Researcher: The target is a bacterial DUF2187 domain-containing protein, with this sequence: MLYVGDLVKIIKIGNPNFGELGRVKELRSAVDDKWALVQTKDDEDYYRISELVMEQRHIPVEGVMEGEAL

The starting antibody Fv, numbered sequentially along its heavy chain (HC) and light chain (LC), is: VH: QVQLVQSGAEVKKPGSSVKVSCKASGGSISNDIIGWVRQAPGQGLEWMGVINAANRYTDYPQRFQGRVTITADESTATAYMELRSLRSDDTAVYYCARFQVLSPSSYYFDYWGQGTLVTVSS VL: DIQMTQSPSSLSASVGDRVTITCRASDMSRHGLNWYQHKPGEAPKLLIYSNSRLYTGVPSRFSGSGSGTDFTLTINNLQPEDFATYYCQQLLSETISFGGGTKVEIK

Modeller: All structures and binding effects here are model predictions, so experiments might show something different.

Researcher: How would you describe the impact of HC N55T with HC Y107N on binding?

Modeller: Positive, by the prediction, so this variant becomes the parent. In CDR-H2, Thr55 lies against target Ser50 and hydrogen-bonds to its backbone, just as asparagine does. In CDR-H3, the smaller Asn107 still reaches target Phe18. Some neighbouring contacts actually fade, so the contacts don't explain the gain, and neither replacement can take the credit.

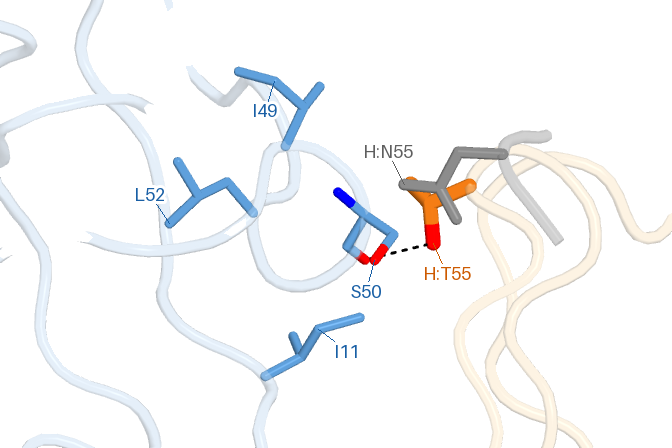
HC N55T beside target Ile11, Ile49, Ser50 and Leu52, with the old side chain gray, the new one orange and the target's residues blue. These views use one predicted model apiece and draw its polar contacts as dashes; the description keeps to bonds found in a majority of the models.

Researcher: Do HC Y57L and HC D59L weaken binding?

Modeller: Yes, severely in the prediction, with no reliable placement of the binder. The parent's Tyr57, in CDR-H2, spreads across target Ile11, Lys12, Ser50 and Glu51 and hydrogen-bonds to the Ile13 backbone, while HC Asp59 only grazes Ile13. Leucine has neither the broad ring nor the hydroxyl, so losing tyrosine is the likelier cause.

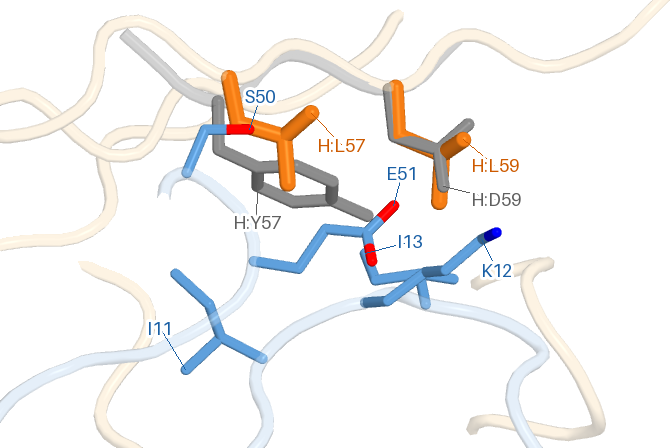
HC Y57L and D59L laid onto the parent's pose, with target Ile11, Lys12, Ile13, Ser50 and Glu51.

Researcher: Do LC L91E and LC I96T make this binder stickier to the target?

Modeller: No, it is predicted to be less sticky. In the parent's CDR-L3, Leu91 rests on target Phe18 and Ile96 on target Ile13. Neither new residue keeps a stable contact, and the binder sits differently. Charged and polar side chains probably make poor partners for this greasy patch.

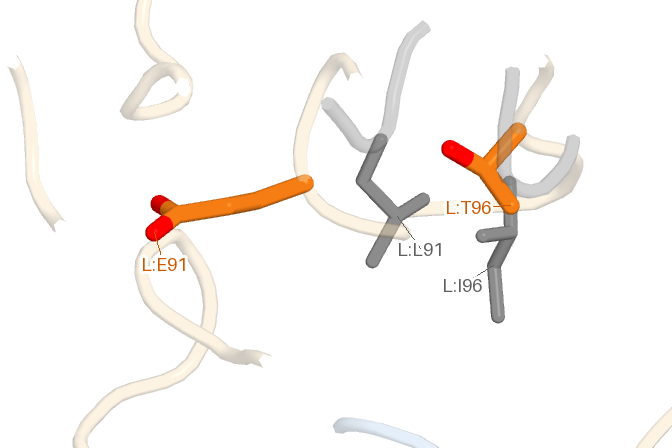
LC L91E and I96T, with the parent laid onto the new pose and no target residue near enough to draw.

Researcher: Do HC T55Y and HC D59F reduce the binder's affinity for the target?

Modeller: Yes, they reduce the predicted affinity. Tyr55 covers target Ile49 and Ser50 but gives up threonine's backbone hydrogen bond, and Phe59 settles against target Ile13. HC Asn52 gains backbone bonds, yet LC Ile96 leaves target Ile13 and LC Glu94 leaves target Gly14. The added bulk may displace CDR-L3.

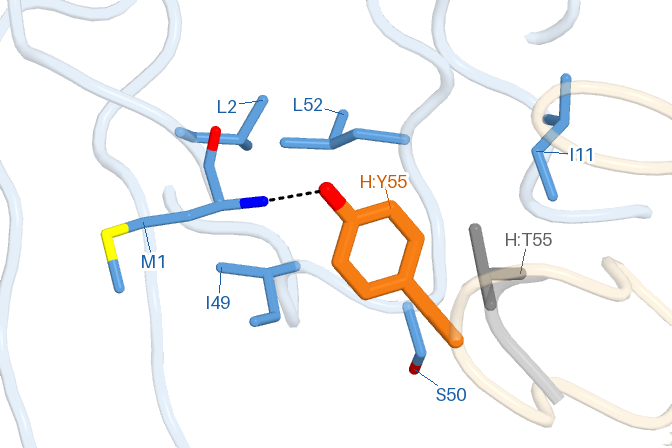
HC T55Y among target Met1, Leu2, Ile11, Ile49, Ser50 and Leu52.

Researcher: What impact do HC T58I and LC H31R have on binding?

Modeller: A negligible one in the model, so the parent stays. HC position 58 has no lasting target contact either way. In CDR-L1, Arg31 keeps histidine's contact with target Phe18 and adds hydrogen bonds to the Asn15 and Pro16 backbone. Their benefit may be offset by the cost of pinning down a flexible side chain.

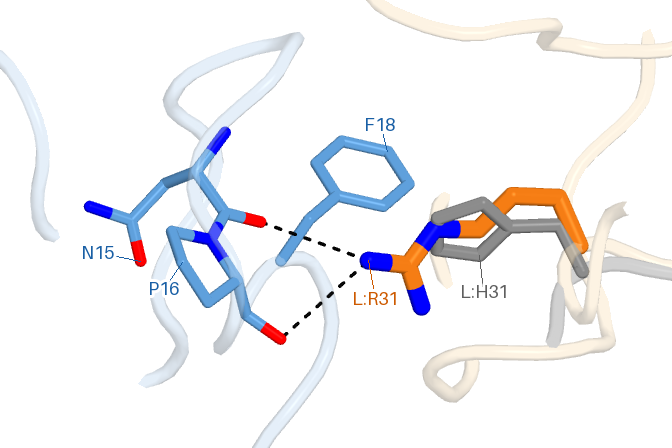
LC H31R with target Asn15, Pro16 and Phe18.

Researcher: Do HC I33L and LC E94D weaken binding?

Modeller: No, they are predicted to strengthen it, and both carry forward. Leu33, in CDR-H1, meets target Ile11 as isoleucine does. LC Glu94 presses against target Gly14, whereas the shorter Asp94 just brushes Ile13 and Gly14. HC Asp59 also regains contact with target Ile13. A subtly better fit is plausible, though either replacement could be responsible.

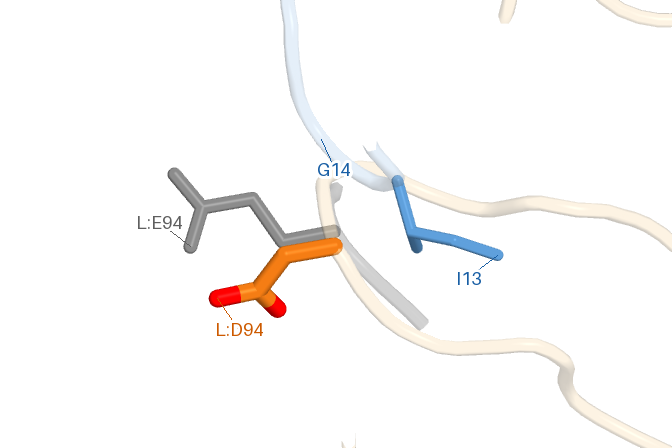
LC E94D beside target Ile13 and Gly14.

Researcher: Do HC L33F and HC L102T make the binder stickier?

Modeller: No, it is modelled as about equally sticky, and neither is kept. Phe33 reaches target Phe18 as well as Ile11, but HC Tyr57 loses its packing against target Ile13, perhaps an even trade. Position 102, in CDR-H3, only skims target Lys9 and Gly19 with either side chain.

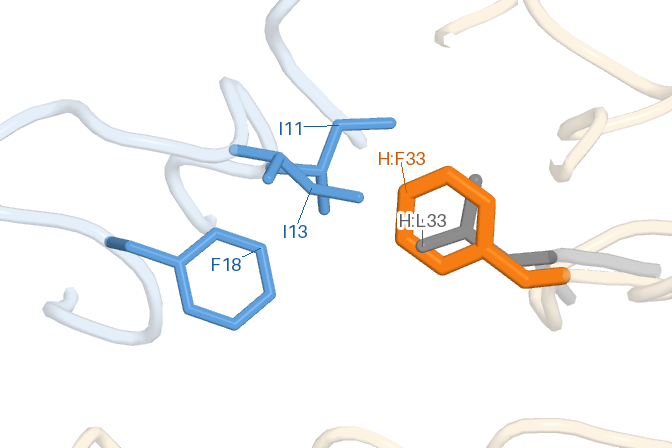
HC L33F with target Ile11, Ile13 and Phe18.

Researcher: Do HC Y57F and HC D59Q reduce affinity?

Modeller: Yes, the computed affinity falls. Without the hydroxyl, Phe57 loses the bond to the target's Ile13 backbone and touches only Ser50 and Glu51. Gln59 goes beyond aspartate's simple contact, reaching target Lys12 and bonding to the Ile13 backbone itself. That apparently cannot replace a tyrosine bridging the target's loop and helix.

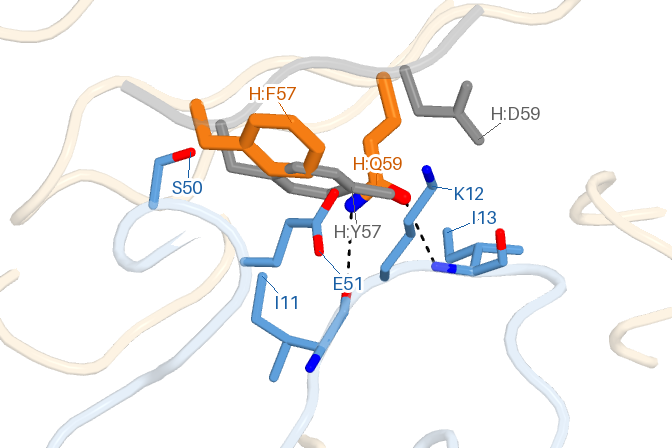
HC Y57F and D59Q with target Ile11, Lys12, Ile13, Ser50 and Glu51.

Researcher: How would you describe the impact of HC L33I with HC F99Y?

Modeller: Negative, according to the prediction. Position 33 stays on target Ile11. In CDR-H3, Phe99 lightly touches target Phe18, and Tyr99 lightly touches both Ile13 and Phe18. Such small differences leave the loss unexplained, although a hydroxyl may be unwelcome beside these hydrophobic residues.

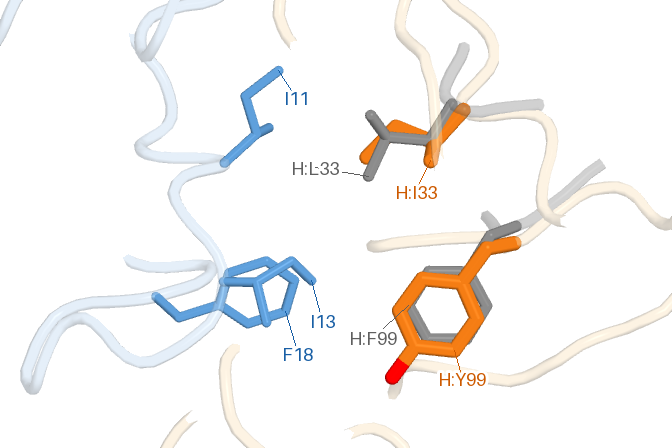
HC L33I and F99Y with target Ile11, Ile13 and Phe18.

Researcher: Do LC R30V and LC S93H weaken binding?

Modeller: Yes, they are expected to. Arg30, in CDR-L1, hydrogen-bonds to the target's Pro16 backbone and forms a salt bridge with Glu20, despite the like charge of target Lys41 nearby. Valine can do neither; the binder shifts, and HC Leu33 leaves target Ile11. LC position 93 remains marginal to target Gly14, so the missing arginine is the stronger suspect.

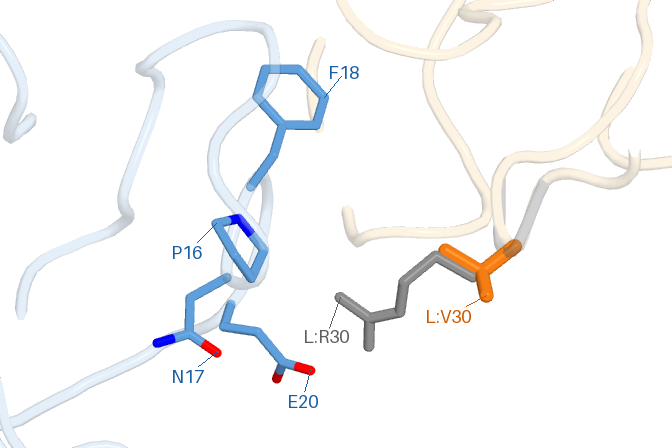
LC R30V with target Pro16, Asn17, Phe18 and Glu20.

Researcher: Do HC Y57F and HC N107Y make the binder stickier?

Modeller: No, far less sticky in the model, which finds no trustworthy binding arrangement. Phe57 lacks the hydroxyl for the target's Ile13 backbone, and this time there is no HC Gln59 to stand in. That may explain the deeper fall, but restoring bulky tyrosine where Asn107 meets target Phe18 could contribute.

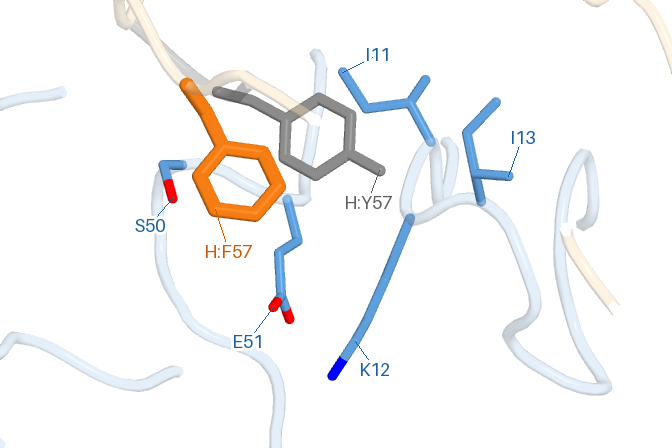
HC Y57F laid onto the parent's pose, with target Ile11, Lys12, Ile13, Ser50 and Glu51.

Researcher: Do HC V101I and LC L91T reduce affinity?

Modeller: Yes, predicted affinity drops sharply, and the binder's position becomes uncertain. The parent's Val101, in CDR-H3, bonds through its backbone to target Lys9 and nestles against Lys9 and Phe18. LC Leu91 also leans on that phenylalanine. Enlarging one partner while making the other shorter and polar may spoil the fit around the ring.

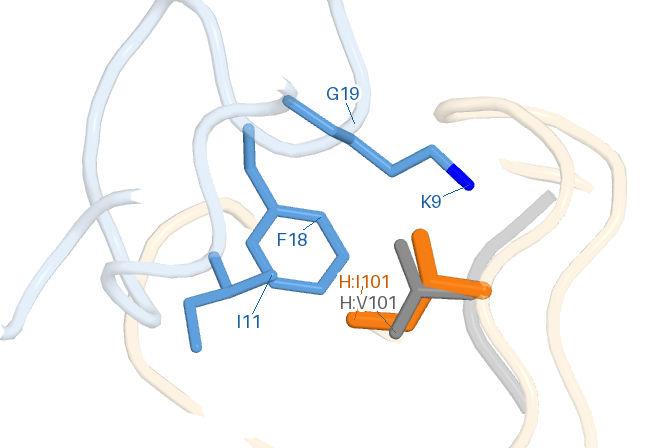
HC V101I laid onto the parent's pose, with target Lys9, Ile11, Phe18 and Gly19.

Researcher: What is the impact of LC H31P with LC I96V?

Modeller: Negative, the model suggests. Pro31 loses histidine's contact with target Phe18 and may also constrain CDR-L1. Val96, like isoleucine in this parent, only grazes target Ile13. HC Tyr57 and Asp59 loosen from Ile13 too, so the disturbance seems to spread across both chains.

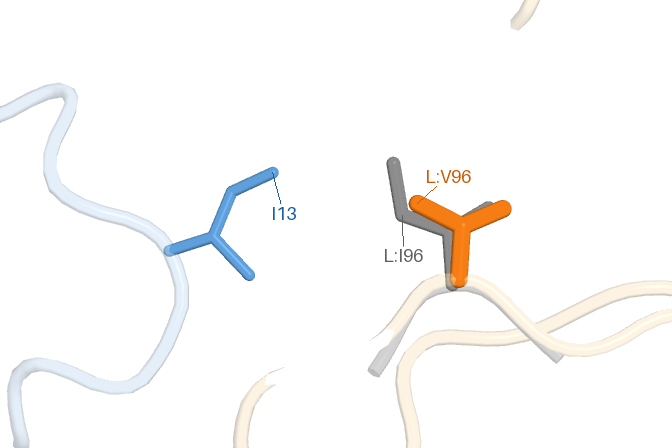
LC I96V beside target Ile13.

Researcher: Do HC L33I and HC V101I weaken binding?

Modeller: Yes, modelled binding is weaker. Ile33 still meets target Ile11, while Ile101 keeps valine's contacts and also reaches Ile11. HC Trp47 gains target Ile13, but HC Tyr57 and Asp59 lose packing there, and Tyr57 leaves target Glu51. Crowding around Ile11 may unsettle CDR-H2. Both variants returning to Ile33 fare worse, hinting that leucine fits better.

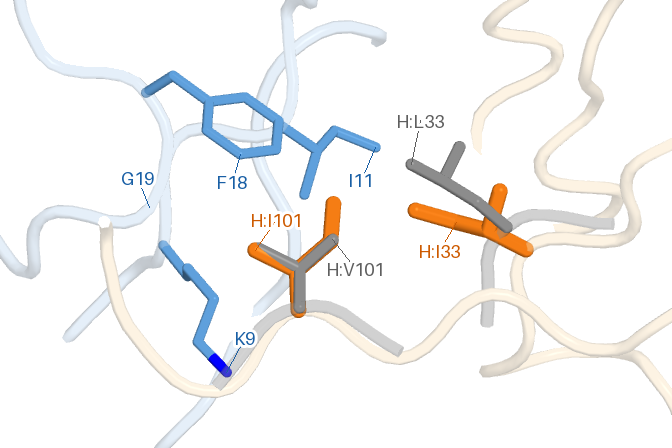
HC V101I and L33I with target Lys9, Ile11, Phe18 and Gly19.

Researcher: Do HC N107S and LC D94E make the binder stickier?

Modeller: No, less sticky by the prediction. Ser107 retains asparagine's contact with target Phe18, Glu94 sits more firmly against target Gly14 than aspartate does, and LC Leu91 gains target Ile13. The contacts don't account for the decline. Both replacements alter positions changed in earlier gains, but their effects can't be separated.

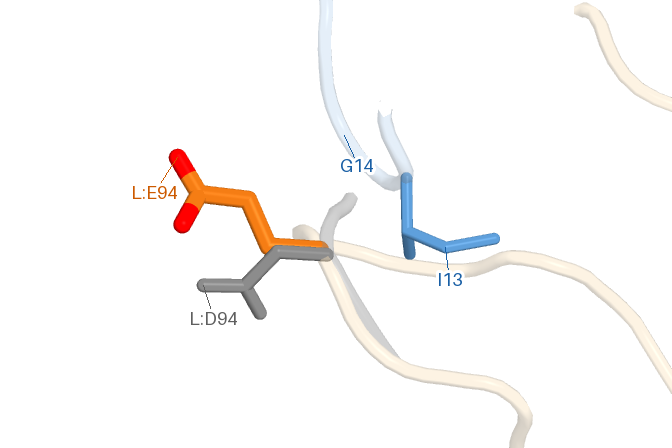
LC D94E beside target Ile13 and Gly14.

Researcher: Do HC L33N and LC S93R reduce affinity?

Modeller: Yes, greatly in the prediction, which yields no dependable complex. Asparagine puts a polar amide where Leu33 covers hydrophobic target Ile11. Arginine brings bulk and charge where Ser93 just brushes target Gly14. Either could disrupt the fit.

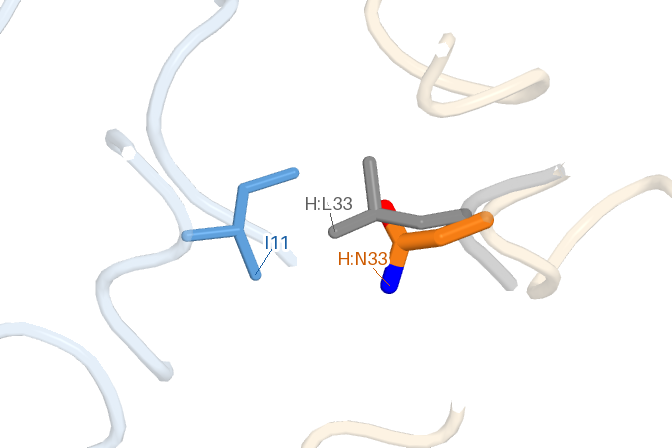
HC L33N laid onto the parent's pose, with target Ile11.

Researcher: How would you describe the impact of HC N31Y with LC S93G?

Modeller: Positive in the prediction, and both are kept. In CDR-H1, Tyr31 gives up asparagine's contact with target Val53 and HC Leu33 leaves target Ile11, but HC Asp32 gains a salt bridge to target Lys9. LC Gly93, like serine, only skims target Gly14. The new charge pair or a more flexible CDR-L3 could explain the gain.

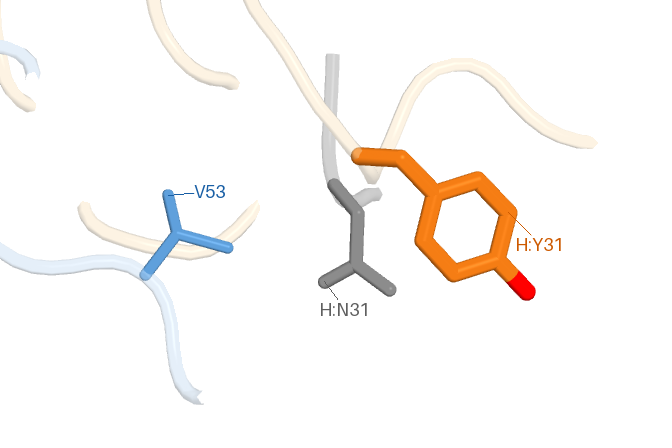
HC N31Y with target Val53.

Researcher: Which design comes out best overall?

Modeller: That last variant, carrying HC N31Y, I33L, N55T and Y107N with LC S93G and E94D. It is predicted to bind far better than the start, with moderate confidence in its interface. Its sequence is: VH: QVQLVQSGAEVKKPGSSVKVSCKASGGSISYDLIGWVRQAPGQGLEWMGVINAATRYTDYPQRFQGRVTITADESTATAYMELRSLRSDDTAVYYCARFQVLSPSSNYFDYWGQGTLVTVSS VL: DIQMTQSPSSLSASVGDRVTITCRASDMSRHGLNWYQHKPGEAPKLLIYSNSRLYTGVPSRFSGSGSGTDFTLTINNLQPEDFATYYCQQLLGDTISFGGGTKVEIK

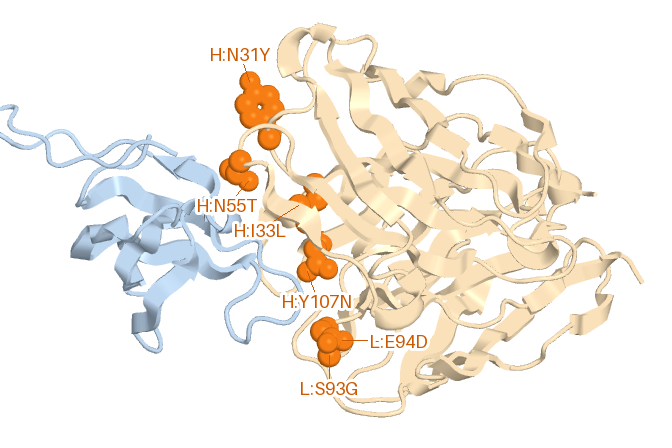
The whole final complex, with the target pale blue, the binder pale orange and side chains that differ from the start as orange spheres.

Researcher: What does this target want from a binder?

Modeller: The predictions favor close cover of its loop residues Ile11, Ile13 and Phe18, framed by polar bonds, though paired replacements make each assignment an inference. HC Tyr57 has the best support, with its ring spanning loop and helix and its hydroxyl available to the target's Ile13 backbone. Hydrophobic HC Phe99, HC Val101 and LC Leu91 suit target Phe18, alongside HC Asn107 and LC histidine or arginine at 31. LC Ile96 suits target Ile13, and HC position 33 does best with leucine or phenylalanine.

Around that core, they favor HC Thr55 bonding to target Ser50, LC Arg30 to target Pro16, and HC Asp32 pairing with target Lys9, with short LC residues at 93 and 94. They argue against removing HC Tyr57, putting polar residues at HC 33 or LC 91 and 96, placing proline at LC 31, and adding bulk at HC 101 or at HC 55 and 59 together merely to gain contacts.